Researcher: The target is a helix-turn-helix family protein from Desulfosporosinus sp. OT, with this sequence: MEYISCGDEMNRIQEIMDKHGWKQKDLARMTRLDQGDISRYINEKVDISLRNAQKISKATGYPTDYIWPIK

The starting antibody Fv, its heavy (HC) and light (LC) chains each numbered sequentially, is: VH: EVQLVESGGGLVQPGGSLRLSCAASGFTDIHAEMHWVRQAPGKGLEWVASIFLRTGVTYYADSVKGRFTISADTSKNTAYLQMNSLRAEDTAVYYCARYEYYGGGGGGRLASYWGQGTLVTVSS VL: DIQMTQSPSSLSASVGDRVTITCRASQSIDDDLAWYQQKPGKAPKLLIYSATNLQSGVPSRFSGSRSGTDFTLTISSLQPEDFATYYCQQDDDVPWTFGQGTKVEIK

Backbone model:
């Protein structure tokens, strides 16, 4: 099982949500991910699996390397 | 101009099947949700099913789960409701509705677009 | 499932009256409540979204408010075109439940 490490890089999930008017619960419903886990991914409390990152990428329309940039 | 037009309603026997279509025009946002909402004669509104157009993720009311399937063909700007194993209690006008998201000024999610409805009658 | 208890089920009013319709949610739904107007043979029309926000093109005599899990639609001065059935819908969580409706009739 592969994970995207949080490292020192900030993700852009909240930035994207603000642009589109999405709440955390909207993104959760779009992806079938748990809303609490969405909150933890946004705030970098836990690492995200590659599979779940791809679900967020599909829902938002942004590539994973945009959402989780490498420093 | 923005429009939603339902079609495919009609008279069907219990146990039968129907496929409803909801053709959308004037929309450009693929992040929208398409919903089916039904109203039995003289009764209130009941949500039936939803699809998120970009991900294809679907949700169903318990009363239709396993019998109804919502789908979309974004290239045709059309949502569908396949209704199998129809029962008398499925008799209703079926509306499609489109929820859109607005990012400016704190955002919002709203169903500002509805079709005219299509009647499904399930009767022996 | 989130239950929406709407009251009254019907009311009679005269043109110019102030009309108040309420919905109570069985649990917290934040501001995730919409109000719809429906006339016979027509689709529902959105009036209020996010509990208090007036939809574009809807007259300012319509307003929405929230106190905890109690939500109110107010028509400040009823007009002839406002005789219809009104529904609330919560959109906090699936299933997206509606209230049972309030029919507003001419007195």
């Amino acid at each position: 099982m592969e994970y995207i490490s949080c490292g020192d890089e900030m993700n852009r999930i909240q930035e994207i949500m603000d642009k589109h008017g999405w709440k955390q619960k909207d993104l959760a419903r779009m992806t079938r991910l748990d809303q609490g886990d969405i909150s933890r991914y946004i705030n970098e409390k836990v690492d995200i699996s590659l599979r779940n990152a791809q679900k967020i990428s599909k829902a938002t329309g942004y590539p994973t390397d945009y959402i989780w940039p490498i420093k | 101009e923005v429009q939603l037009v339902e079609s495919g309603g009609g008279l069907v026997q219990p146990g039968g099947s129907l496929r409803l279509s909801c053709a959308a025009s004037g929309f450009t946002d693929i992040h929208a949700e398409m919903h089916w909402v039904r109203q039995a004669p003289g009764k209130g509104l009941e949500w039936v099913a939803s699809i998120f157009l970009r991900t294809g993720v679907t949700y169903y009311a318990d009363s239709v789960k396993g019998r109804f399937t919502i789908s979309a063909d974004t290239s045709k700007n059309t949502a569908y409701l396949q209704m199998n194993s129809l029962r008398a209690e499925d008799t209703a006008v079926y509306y499609c509705a489109r929820y859109e998201y607005y990012g400016g000024g704190g955002g919002g999610r709203l169903a500002s677009y509805w079709g005219q409805g299509t009647l499904v009658t399930v009767s022996s | 499932d989130i239950q929406m208890t709407q009251s009254p089920s019907s009311l009679s009013a005269s043109v110019g009256d102030r009309v108040t319709i309420t919905c109570r949610a069985s649990q917290s739904i934040d501001d995730d409540l919409a109000w719809y107007q429906q006339k016979p043979g027509k689709a529902p029309k959105l009036l209020i979204y996010s509990a208090t926000n007036l939809q574009s093109g809807v007259p300012s005599r319509f307003s929405g408010s929230r106190s905890g899990t109690d939500f109110t639609l107010t028509i400040s001065s009823l007009q002839p075109e406002d005789f219809a059935t009104y529904y609330c819908q919560q959109d906090d969580d699936v299933p997206w439940t509606f209230g049972q409706g309030t029919k507003v009739e001419i007195k």

Modeller: Every structure and outcome here comes from computational prediction rather than laboratory measurement.

Researcher: With the starting design as the template, what does HC H31Q+F52E+Y102N do?

Modeller: Predicted affinity decreases sharply. In the template, HC H31 rests against target W22 and hydrogen-bonds to the target T60 backbone, HC F52 covers target R29 and M30, and HC Y102 only grazes the surface. The variant cannot be placed reliably. Losing ring packing may be responsible, but no change is isolated.

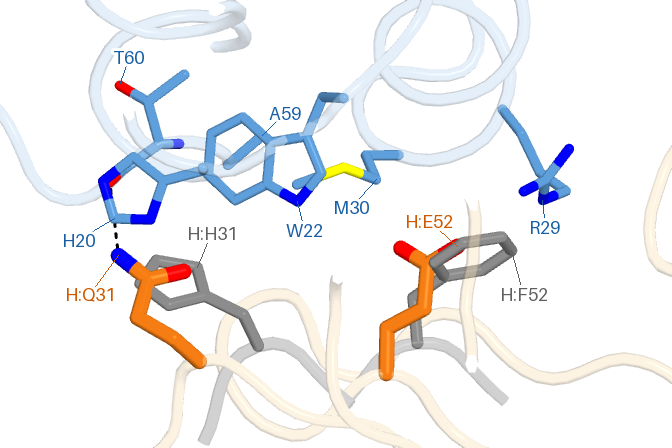
HC H31Q and HC F52E near target W22, R29, M30 and T60, with old side chains gray, new ones orange and target residues blue. Only one of the repeated predictions is pictured each time, with dashes for its possible hydrogen bonds; the text counts only contacts that most of the models share.

Researcher: What about HC R54L+T55N+Y101F?

Modeller: It ranks higher and becomes the template. HC L54 trades the arginine's hydrogen bond to the target K58 backbone for packing against target T60. HC N55 preserves the bond to the target M30 backbone, and HC F101 still lies against target W22, D26 and M30, so that packing needs no hydroxyl. Elsewhere, HC E33 gains a salt bridge to target R29. Any of the changes could contribute.

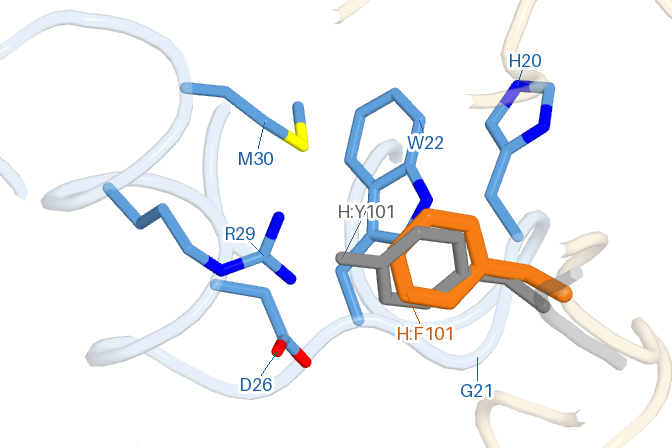
HC Y101F beside target W22, D26, R29 and M30.

Researcher: How does HC N55D+G105A+R109L fare?

Modeller: The modelled interaction gets much weaker. HC D55 pairs with target R32 instead of bonding to the target M30 backbone. The pose moves, and HC H31 and HC F52 lose their packing on target W22 and M30, respectively. HC L109 removes a positive charge near target R29, but the rearrangement apparently outweighs any relief.

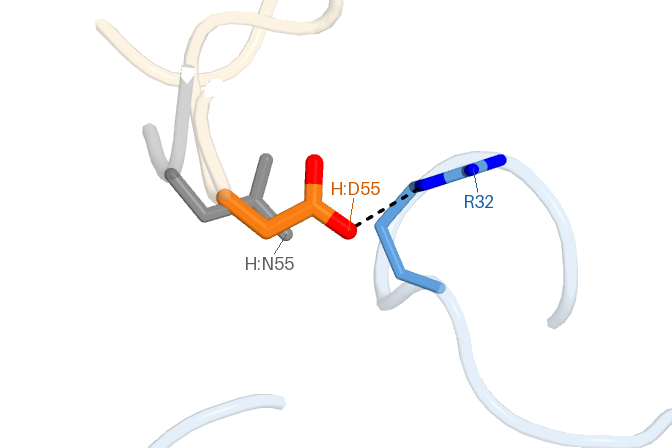
HC N55D near target R32, with the old binder overlaid on the new pose.

Researcher: And HC F52Y+L54I+G104D?

Modeller: It is predicted to be harmless but no better, so the template stays. HC Y52 keeps contact with target M30, while HC I54 meets target A59 rather than T60. Target R29 switches salt-bridge partners from HC E33 to LC D93, so gains and losses may cancel.

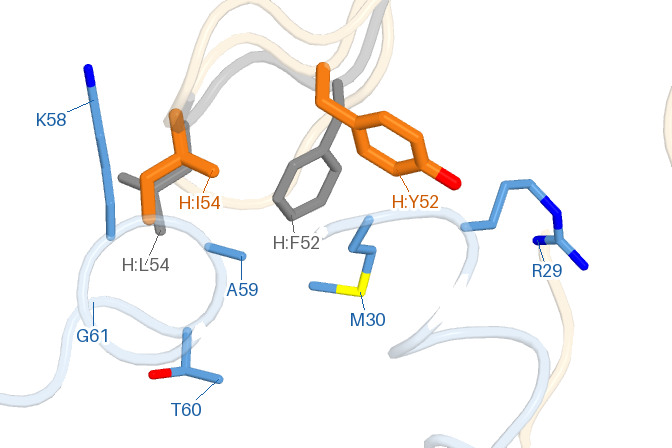
HC L54I and HC F52Y beside target R29, M30, A59 and T60.

Researcher: What happens with HC E33D+Y102G?

Modeller: It ranks far lower, with no dependable pose. Aspartate keeps the charge of HC E33 but may be too short to reach target R29. HC Y102 only brushes target H20 and G21, though glycine there could loosen CDR-H3. Both explanations are inferences.

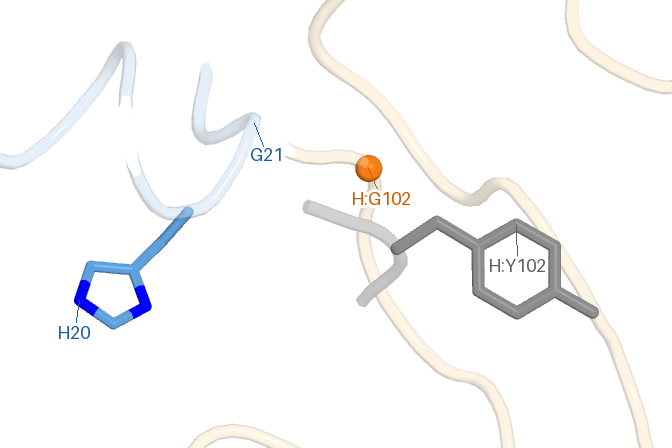
HC Y102G near target H20 and G21.

Researcher: This round brings HC G104F + LC D92Y. What is the result?

Modeller: The pair is predicted to be very harmful, and its placement is uncertain. Tyrosine cannot reproduce the salt bridge from LC D92 to target K25. HC G104 has no stable contact, but a bulky ring could alter its loop.

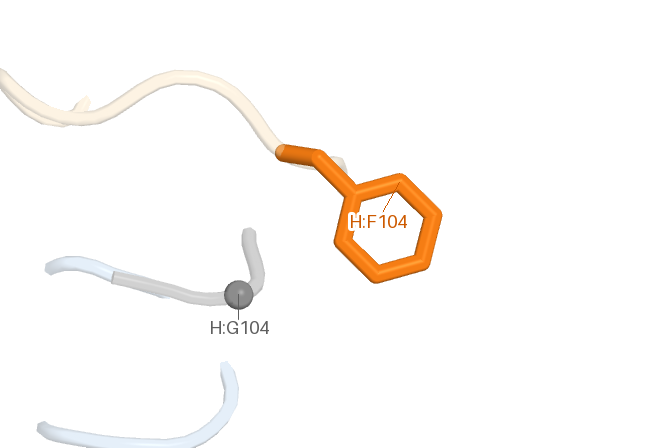
HC G104F, with the variant overlaid on the earlier pose and no target residue close enough to draw.

Researcher: What comes of HC E33M+F101L+G104R?

Modeller: Predicted affinity decreases greatly, and no trustworthy pose emerges. Methionine removes the charge pairing HC E33 with target R29, and leucine replaces the ring lying against target W22 and M30. An added arginine may also suit this basic surface poorly.

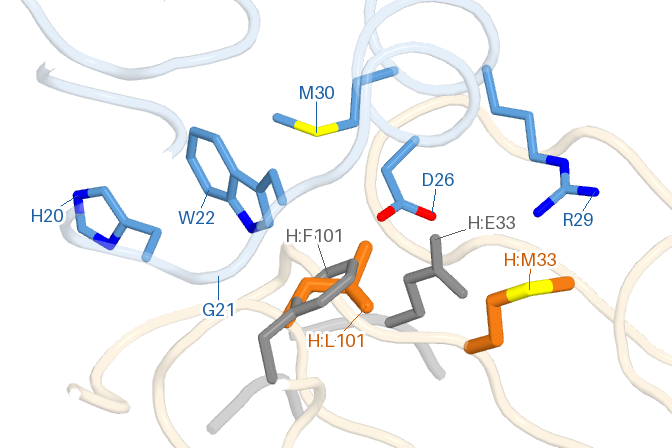
HC F101L and HC E33M near target W22, D26, R29 and M30.

Researcher: How about HC H31M+E33Q+T58W?

Modeller: It ranks much lower, and its contacts cannot be read reliably. Methionine lacks the histidine's means of bonding to the target T60 backbone, and glutamine cannot form a salt bridge with target R29. HC T58 meets target R32 through its own backbone, so tryptophan's effect is harder to judge.

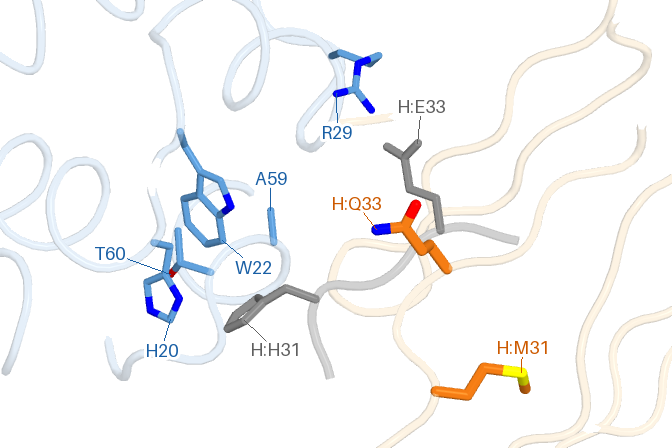
HC H31M and HC E33Q near target W22, R29 and T60, with the variant overlaid on the earlier pose.

Researcher: And HC Y59Q+F101N + LC D92Y?

Modeller: The modelled interaction gets far weaker, without a settled pose. The changes remove the HC Y59 ring from target R29 and R32, the HC F101 ring from target W22 and M30, and the acid facing target K25. Any of these losses could matter.

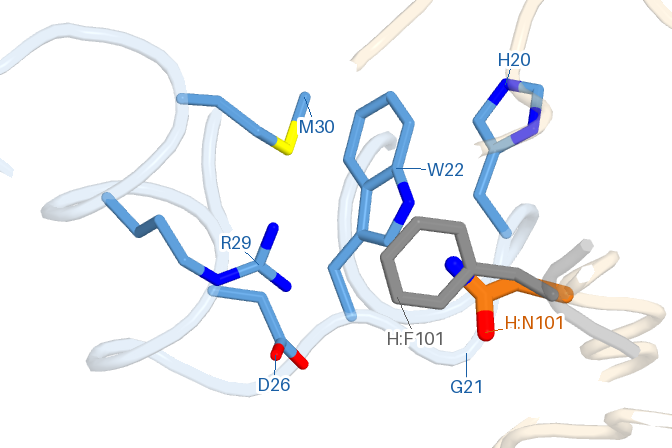
HC F101N beside target W22, D26, R29 and M30.

Researcher: What does HC Y59K+R109N + LC W96E give?

Modeller: Predicted affinity decreases steeply, leaving the pose unresolved. In the template, HC Y59 and LC W96 both lean on target R29, and the tyrosine also bonds to its backbone. Putting an acid near that arginine and removing HC R109's like charge apparently cannot offset the rest.

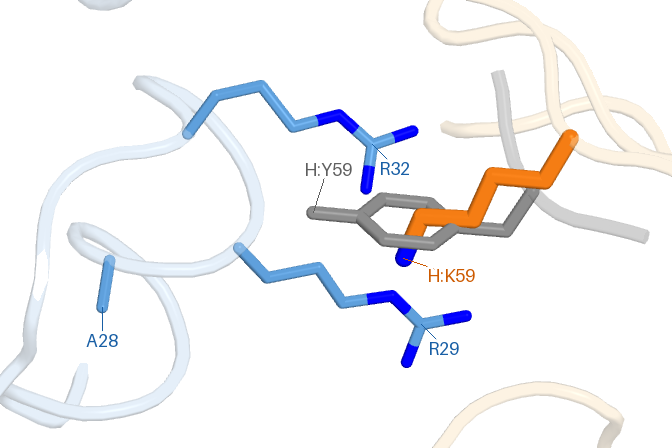
HC Y59K near target A28, R29 and R32.

Researcher: Where does HC Y102N+G105R land?

Modeller: Predicted affinity increases, making this the template. The faint contact of HC Y102 with target H20 and G21 disappears, and neither new residue touches the target consistently. LC D30 gains a salt bridge to target K25, so the benefit may be indirect; local contacts do not explain it.

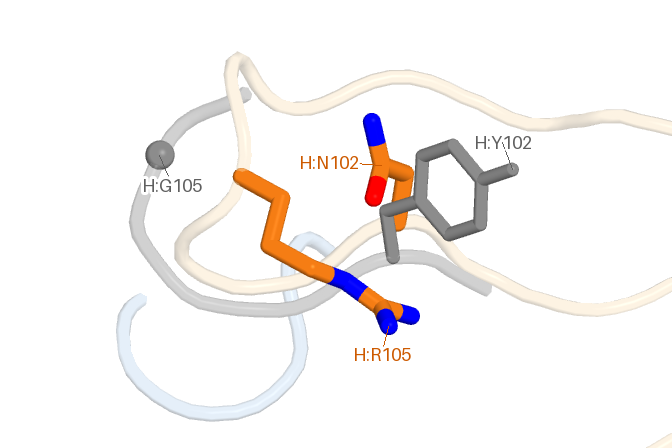
HC Y102N and HC G105R, with no target residue near enough to show.

Researcher: What about HC R109G+A111L + LC W96F?

Modeller: The modelled interaction gets stronger, and the template takes on these changes. Glycine removes HC R109's positive charge near target K23 and R29, plausibly easing repulsion. LC F96 maintains packing against target R29, and HC F101 now joins it, although the LC D30 salt bridge goes. HC L111 makes no lasting contact. The credit cannot be assigned to one change.

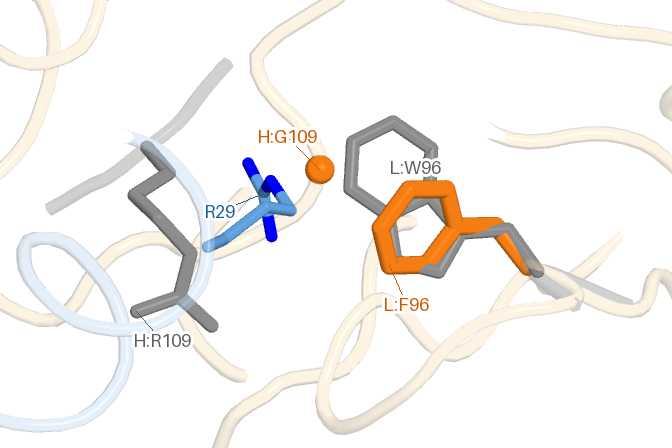
HC R109G and LC W96F near target R29, with the old binder overlaid on the new pose.

Researcher: How does HC I30S + LC F96Y do?

Modeller: It is predicted to be strongly harmful. LC Y96 keeps the packing and adds a hydrogen bond to target R29, but LC D92 loses its salt bridge to target K25. HC position 30 has no persistent contact either way, though it may support its loop. An extra hydrogen bond does not guarantee improvement.

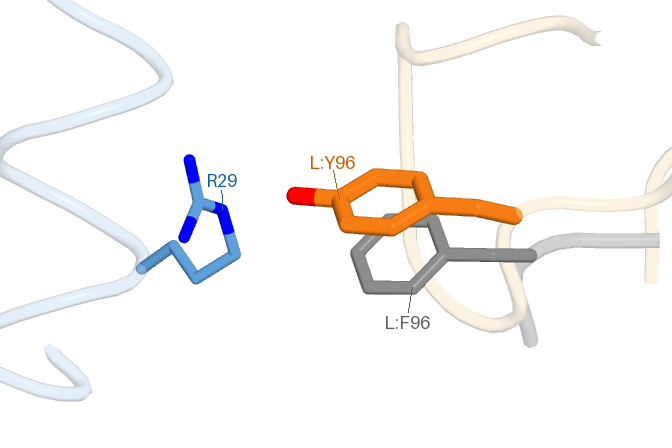
LC F96Y beside target R29.

Researcher: And HC L110I + LC T52S+D93S?

Modeller: Predicted affinity is essentially unchanged, and the template stays. None of these positions holds a contact with the target before or after, which fits that outcome.

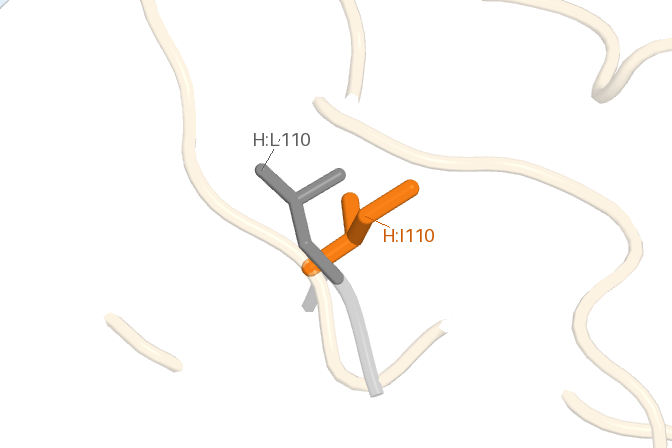
HC L110I, with no target residue within drawing range.

Researcher: What follows from HC Y99G + LC F96R?

Modeller: It ranks lower. LC R96 still lies against target R29 but brings a like charge, a probable cost even though LC D91 gains a salt bridge there. The light touch of HC Y99 on target D26 and R29 vanishes, and HC F101 also leaves target R29.

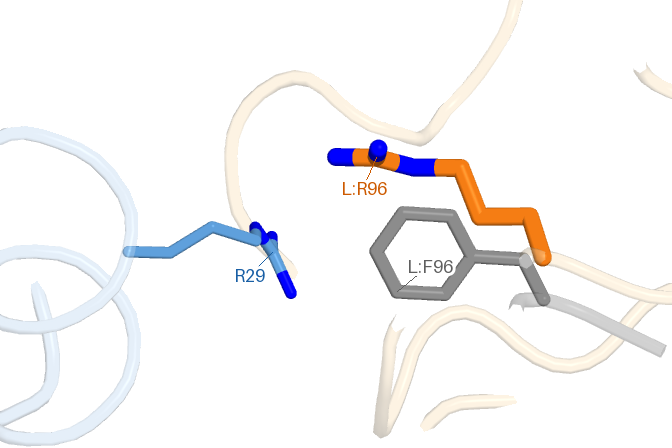
LC F96R beside target R29.

Researcher: How does the round with HC Y59F+Y99W+F101L turn out?

Modeller: The modelled interaction gets much weaker. Lacking the hydroxyl, HC F59 loses the bond to the target R29 backbone, along with packing against target R32. HC L101 retains target W22, D26 and M30 but not R29, which HC W99 now presses against. The LC D92 salt bridge also breaks. Seemingly conservative changes may be removing specific interactions.

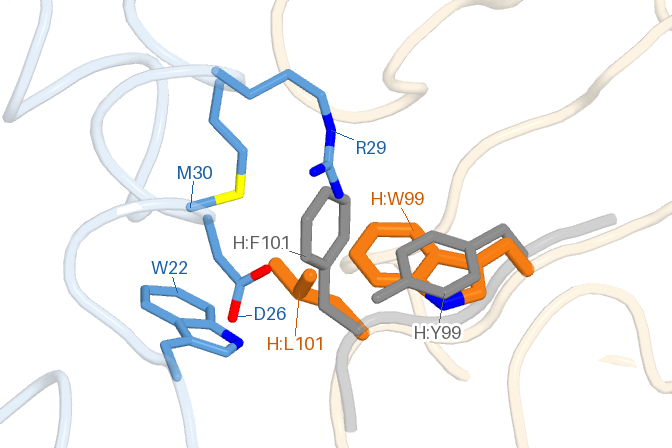
HC F101L and HC Y99W near target W22, D26, R29 and M30.

Researcher: What happens with HC N55W+F101Y?

Modeller: Predicted affinity decreases sharply. HC W55 keeps the bond to the target M30 backbone and reaches target T31, R32, K55 and K58. However, the binder repositions: HC H31 leaves target W22 and its T60 bond, and HC F52 leaves target M30. Since the starting design accommodates HC Y101, tryptophan's bulk is the likelier cause, though it is not isolated.

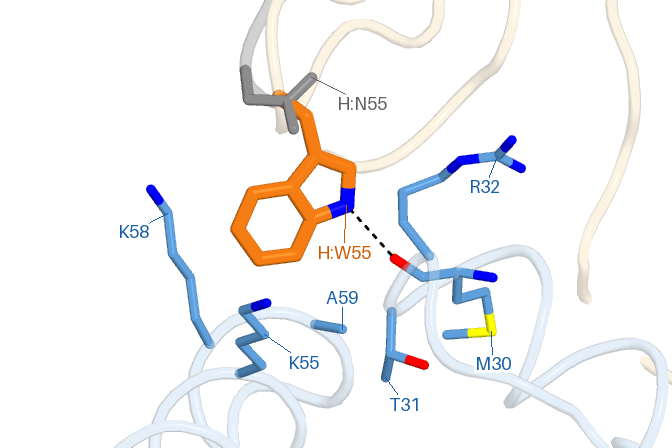
HC N55W near target M30, T31, R32, K55 and K58, with the old binder overlaid on the new pose.

Researcher: And HC N55S + LC F96W?

Modeller: It is predicted to be harmful. HC S55 preserves the bond to the target M30 backbone, but LC W96 only skims target R29, and HC F101 loses contact with it. Looser packing around that arginine may be the cost, although tryptophan does pack there in earlier templates and serine could contribute.

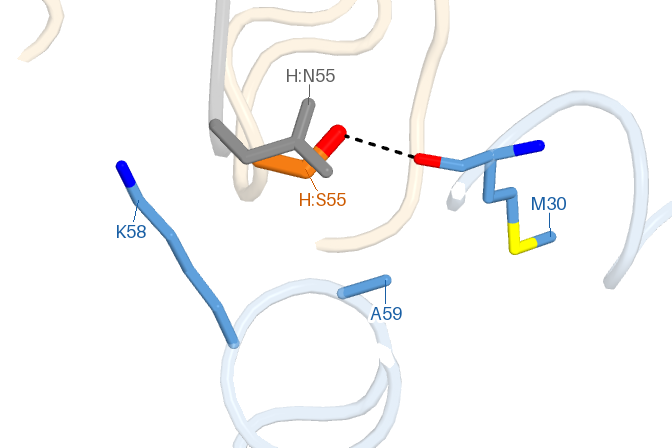
HC N55S beside target M30, K58 and A59.

Researcher: Which design is best overall?

Modeller: The template from round twelve, which ranks far higher than the start. It carries HC R54L+T55N+Y101F+Y102N+G105R+R109G+A111L + LC W96F, and its interface is predicted with confidence. Its sequence is: VH: EVQLVESGGGLVQPGGSLRLSCAASGFTDIHAEMHWVRQAPGKGLEWVASIFLLNGVTYYADSVKGRFTISADTSKNTAYLQMNSLRAEDTAVYYCARYEFNGGRGGGGLLSYWGQGTLVTVSS VL: DIQMTQSPSSLSASVGDRVTITCRASQSIDDDLAWYQQKPGKAPKLLIYSATNLQSGVPSRFSGSRSGTDFTLTISSLQPEDFATYYCQQDDDVPFTFGQGTKVEIK

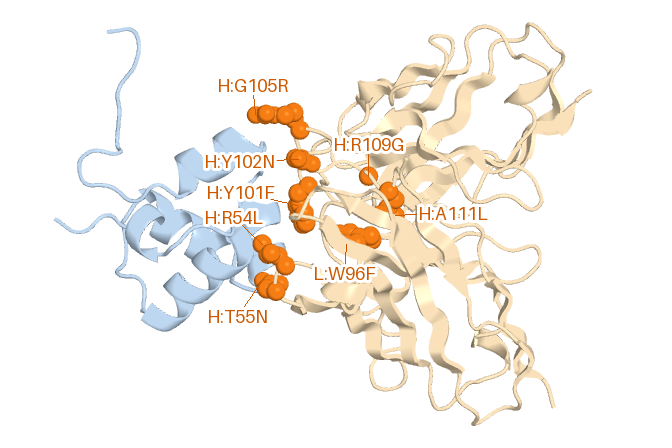
The whole final complex, with the target pale blue, the binder pale orange and side chains differing from the start as orange spheres.

Researcher: What does this target want from a binder?

Modeller: The predictions favor rings against target W22, R29 and M30, with acids facing the basic side chains. HC H31 covers target W22 and bonds to the T60 backbone, HC F52 covers target M30 and A59, and HC F101 spans target W22, D26, R29 and M30. Target R29 is also flanked by HC Y59 and LC F96 and paired with HC E33. LC D32 pairs with target K23 and K25, and LC D92 with target K25.

They also favor keeping the HC Y59 hydroxyl for the target R29 backbone, a compact, neutral hydrogen-bond donor at HC 55 for the target M30 backbone, and the HC T58 backbone bond to target R32.

Because the changes come in groups, single-position lessons remain inferences. With that limit, the predictions disfavor positive charge near target R29, replacing HC E33 or LC D92, swapping the central rings for nonaromatic side chains, enlarging LC F96, and putting an acid or a bulky ring at HC 55.